The starting design is a nanobody that sits against the N-terminus and nearby surface of its target, an ABC transporter ATPase from Bacteroidota.

Target sequence: MLTPKIAHLPDFDDASRVWVYVSARPLSQAEAETLQEAIDDFTERWTAHNRALKAVGEVFARQFVLLMVDESQAGASGCSIDQSVHFLEAMSHQMGVDLLERMRFGWVEDGRLHMAHRDEFAEYVRSHRIGPSTLVVNTLVQTKRDLRERWLVSFDQSWHQRVV

Starting nanobody: QVQLQESGGGLVQPGGSLRLSCAASGSVDSIDSMGWYRQPPGKQREWVATIDSGGAPIYADSVKGRFAISRDNAKNTVYLQMNDLKPEDTAVYYCNADDGDTDSWGQGTQVTVSS

With each chain numbered sequentially, the nanobody's D32 (CDR1), T50, D52 and I58 (CDR2) and D98 (CDR3) gather around target residues M1 to K5. Framework residue W47 rests on the target's V108, D110 and G111. All structures and binding effects here, however plausible, are computed rather than measured.

Q: Binder G54 grazes target H8. What is the predicted effect of G54L on complex formation?

A: It is predicted to be strongly disfavoured. No reliable pose emerges, perhaps because a branched hydrocarbon suits this polar spot poorly. The starting design remains the current lead.

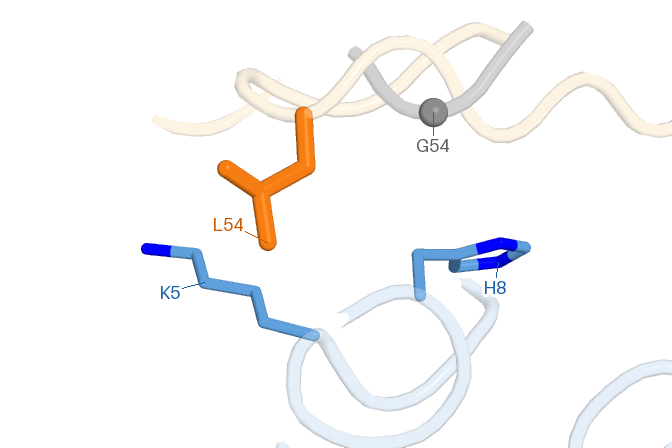
G54L near target K5 and H8, with the old residue in gray, the new one in orange and target residues in blue. Each close-up shows one of several predicted models, with close polar atoms joined by dashes; the text follows the consensus of the predictions, so the two can differ.

Q: Binder S33, in CDR1, lightly touches target M1. Does S33H compromise binding?

A: Yes, predicted binding is severely compromised, and the edit is dropped. The variant cannot be placed with confidence; an imidazole ring may need more room than serine leaves.

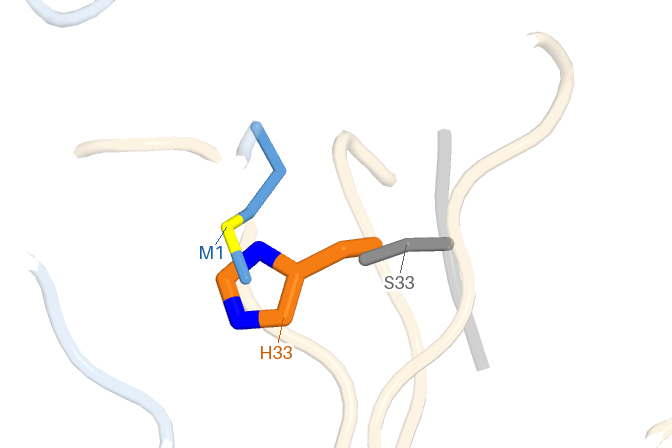
S33H beside target M1.

Q: Binder D32 forms a salt bridge with target K5, D52 hydrogen-bonds to target L2 and T3, and both touch M1. Is the variant with D32N and D52L a poorer binder than the current lead?

A: Yes, it is predicted to be far poorer and is discarded. It has no dependable pose. Asparagine lacks the charge and leucine's side chain cannot hydrogen-bond, so either edit could be responsible.

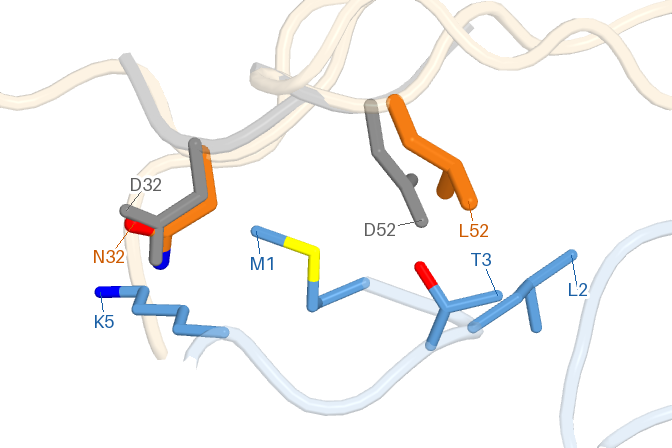
D32N and D52L laid onto the earlier design's pose, with target M1, L2, T3 and K5.

Q: Assume D32I and S33D are introduced where the binder meets target M1 and, through D32, K5. Is binding predicted to drop?

A: Yes, it is predicted to drop sharply, so the current lead stands. No convincing pose is found. An acid one position along apparently cannot stand in for D32, though it may also do harm itself.

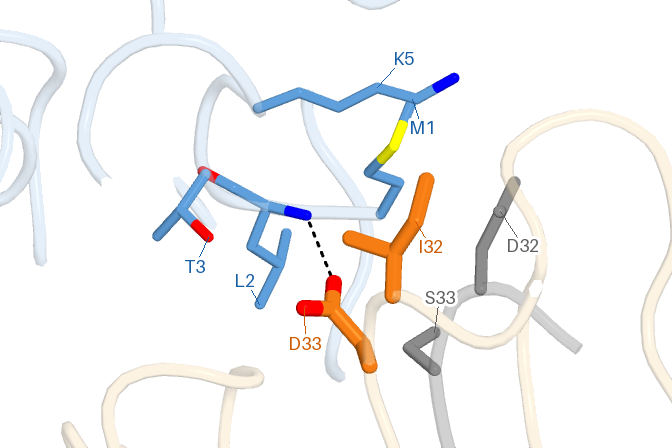
D32I and S33D with target M1, L2, T3 and K5.

Q: D52G alone removes the binder side chain that hydrogen-bonds to target L2 and T3. Is binding increased, decreased or unchanged?

A: Decreased, by prediction, and D52 stays. The pose becomes uncertain, suggesting that the aspartate helps hold the target's N-terminus in place.

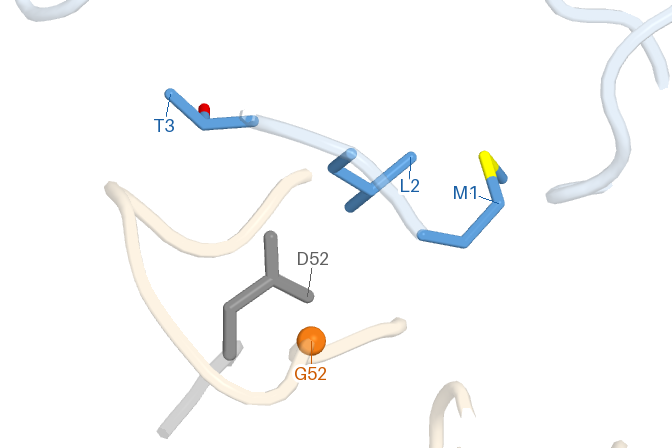
D52G with target M1, L2 and T3.

Q: G54N replaces the binder glycine that grazes target H8. Does this variant bind less well than the current lead?

A: No, it is predicted to bind better and becomes the current lead. N54 hydrogen-bonds to the backbone and side chain of target T3 and rests against H8, while binder I58 reaches target L135. The amide's hydrogen bonds, which leucine cannot offer, probably help outweigh the loss of D32's salt bridge to target K5 and D52's bond to target L2.

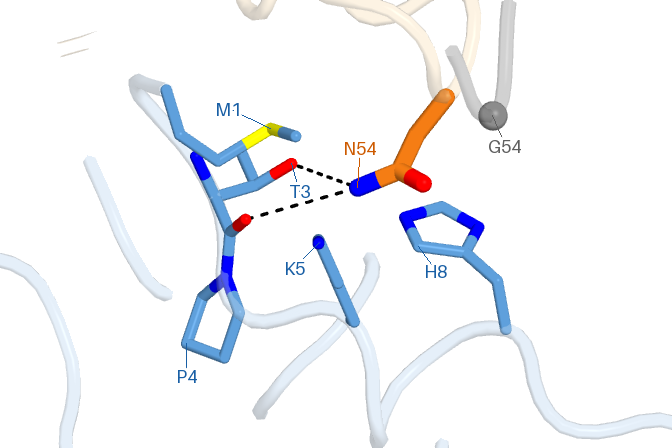
G54N with target M1, T3, P4, K5 and H8.

Q: Binder A56, in CDR2, just brushes target T3. How is A56N predicted to affect complex formation?

A: Complex formation is predicted to be disfavoured, so the edit is not kept. N56 hydrogen-bonds to target T3 and H8, but binder N54 loses its bonds to T3. The two asparagines seem to compete for one partner.

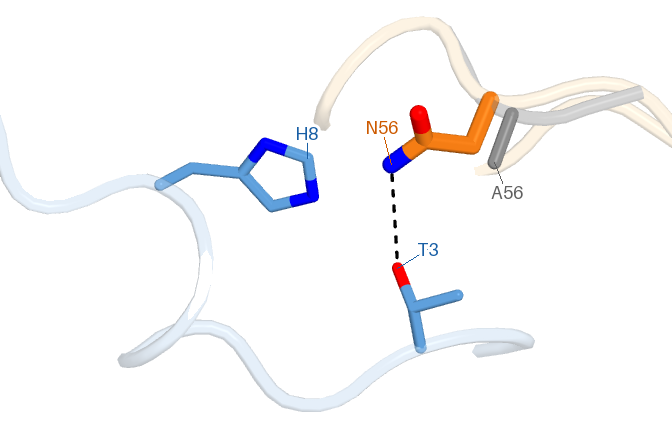
A56N with target T3 and H8.

Q: In the current lead, binder D98 forms a salt bridge with target R112. Does D98Y compromise binding?

A: It doesn't; it strengthens predicted binding and is carried forward. Y98 lies against R112, binder N96 gains a hydrogen bond to that arginine, and D52 regains the target's L2 backbone. Aromatic rings pair well with arginine's flat, charged group, which may more than repay the lost salt bridge.

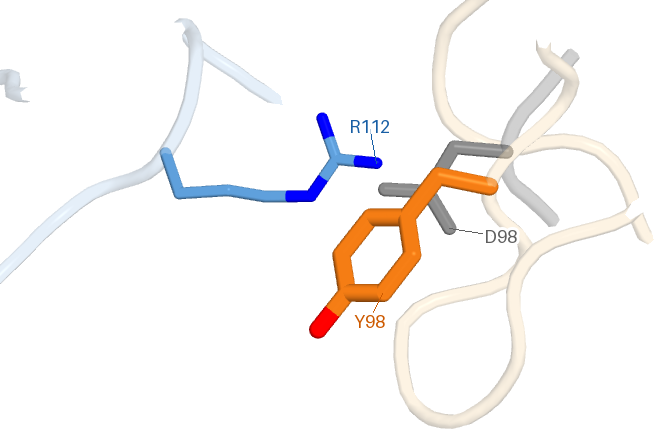
D98Y beside target R112.

Q: Binder A56 now rests on target T3, while G100 in CDR3 has no lasting contact. Is the variant with A56F and G100E a poorer binder than the current lead?

A: No, it is modelled as a better binder, and both edits are kept. F56 covers target T3 and L152, and E100 forms a salt bridge with target R62. Binder S33 gains a hydrogen bond to the target's M1 backbone, while I58 leaves target V108. The gain could come from burying the ring, pairing the charges, or both.

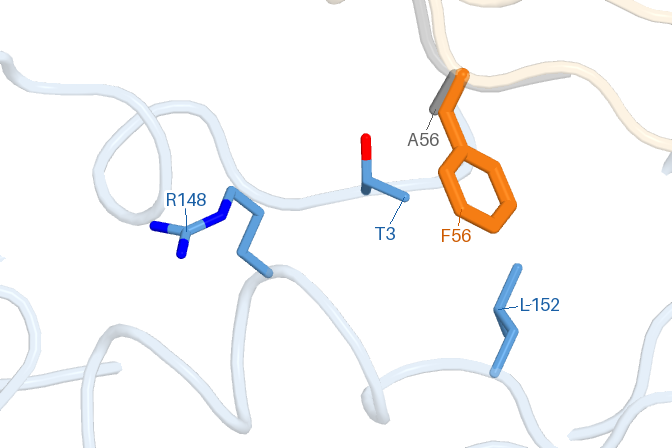
A56F with target T3, R148 and L152.

Q: Assume D52M is introduced, replacing the binder aspartate that touches target L2 and hydrogen-bonds to T3. Is binding expected to drop?

A: Yes, it is expected to drop steeply, and the current lead is unchanged. No trustworthy pose remains, probably because methionine cannot reproduce the carboxylate's hydrogen bonds.

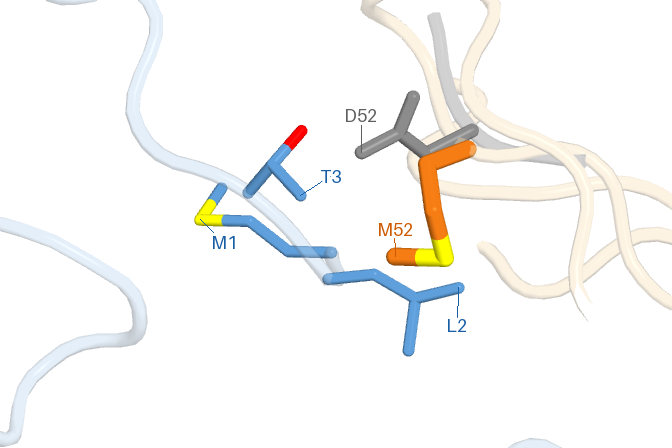
D52M laid onto the earlier design's pose, with target M1, L2 and T3.

Q: Binder N54 hydrogen-bonds to target T3 and P4 and touches H8. Does N54S leave binding increased, decreased or unchanged?

A: Predicted binding is decreased, so N54 stays. S54 hydrogen-bonds to the side chains of target T3 and H8, and binder Y37 gains a bond to target R112. The bonds to the T3 and P4 backbone are gone, however; serine is probably too short to make them.

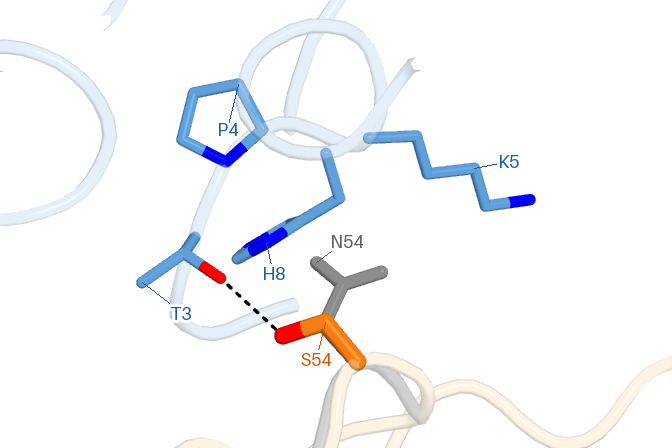
N54S with target T3, P4, K5 and H8.

Q: Binder T50 skims target L2 and G111, and D103 in CDR3 forms a salt bridge with target R112. Does the variant with T50Y and D103E bind less well than the current lead?

A: Yes, it is predicted to bind much less well, and neither edit is kept. Y50 presses on G111 and E103 keeps the salt bridge, so the contacts do not explain the loss. Crowding by tyrosine is possible, but neither edit is tested alone.

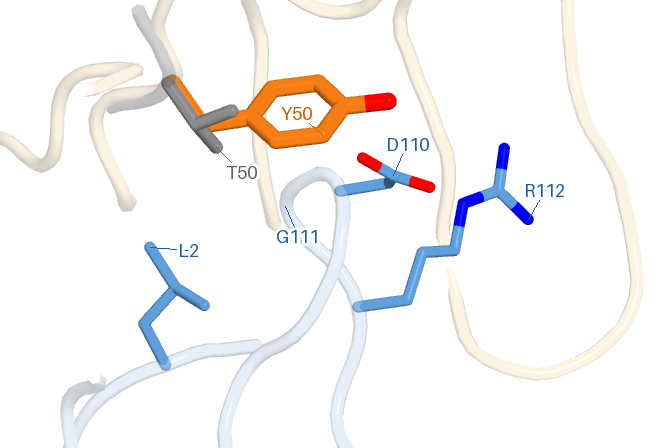
T50Y with target L2, D110, G111 and R112.

Q: Binder I58 lies against target L2, G111 and L135, while D99 in CDR3 has no stable partner on the target. What do I58V and D99N together do to complex formation?

A: It is predicted to be favoured, and this variant becomes the current lead. V58 touches only L2, and binder T50 settles against target G111. Binder Y37 and D61 lose hydrogen bonds to target D110 and S133, respectively. These contacts offer no clear explanation, and neither edit can be credited separately.

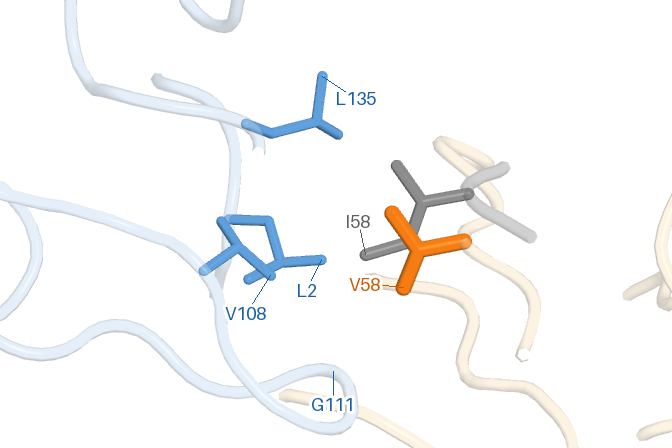
I58V with target L2, V108, G111 and L135.

Q: Binder D52 now touches target M1 and L2 and hydrogen-bonds to L2 and T3. Does D52Y compromise binding?

A: Yes, predicted binding suffers badly, and the edit is rejected. The variant has no credible pose. The large ring probably cannot fit where the short aspartate meets the target's backbone.

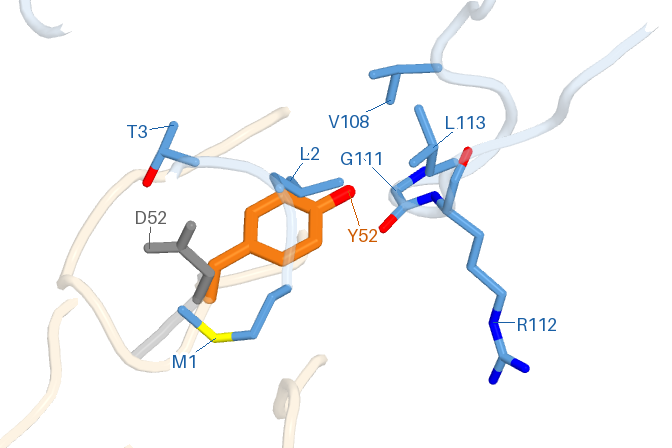
D52Y laid onto the earlier design's pose, with target residues including M1, L2, T3 and G111.

Q: Binder D52 holds target M1 to T3, and V58 touches target L2. Is the variant with D52G and V58T a poorer binder than the current lead?

A: Yes, it is predicted to be far poorer and is set aside. Its pose is unresolved. D52G alone already weakens predicted binding, and a polar threonine beside L2 may add to the cost.

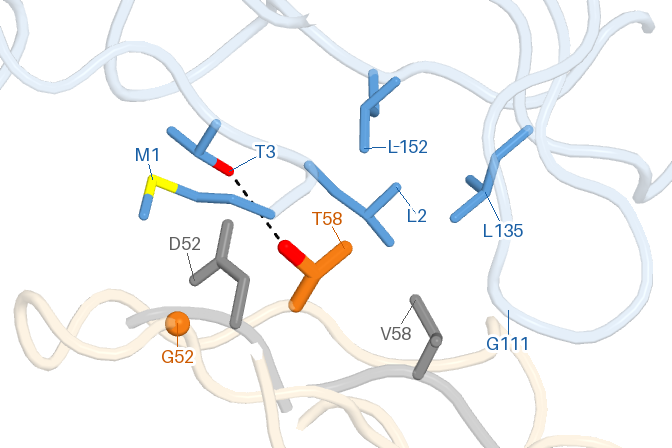
D52G and V58T with target M1, L2, T3, G111, L135 and L152.

The best design overall carries G54N, A56F, I58V, D98Y, D99N and G100E. It is predicted to bind far better than the starting design, with a confidently modelled interface.

Final nanobody: QVQLQESGGGLVQPGGSLRLSCAASGSVDSIDSMGWYRQPPGKQREWVATIDSNGFPVYADSVKGRFAISRDNAKNTVYLQMNDLKPEDTAVYYCNAYNEDTDSWGQGTQVTVSS

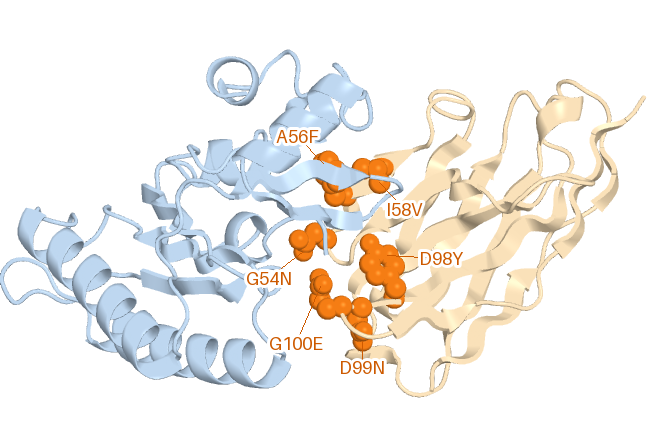
The whole final complex, with the target in pale blue, the binder in pale orange and side chains that differ from the start as orange spheres.

Against this target, the predictions favour a binder that grips the N-terminal backbone with compact polar side chains: aspartate at 52 for target L2 and T3, and asparagine at 54 for T3 and P4. Nonpolar contacts surround them, with binder F56 on target T3, L135 and L152, V58 on L2, and W47 on D110 and G111.

They also favour a CDR3 that complements the target's arginines. An aromatic ring at binder position 98 joins N96 and D103 around target R112, while the acidic E100 and D101 meet target R62. Support for F56, V58, N99 and E100 comes only from paired edits.

The predictions argue most consistently against replacing binder D52. They also discourage leucine or serine at 54, a competing asparagine at 56 and histidine at 33. Keeping D32, T50 and D103 is prudent, although they are changed only alongside other edits.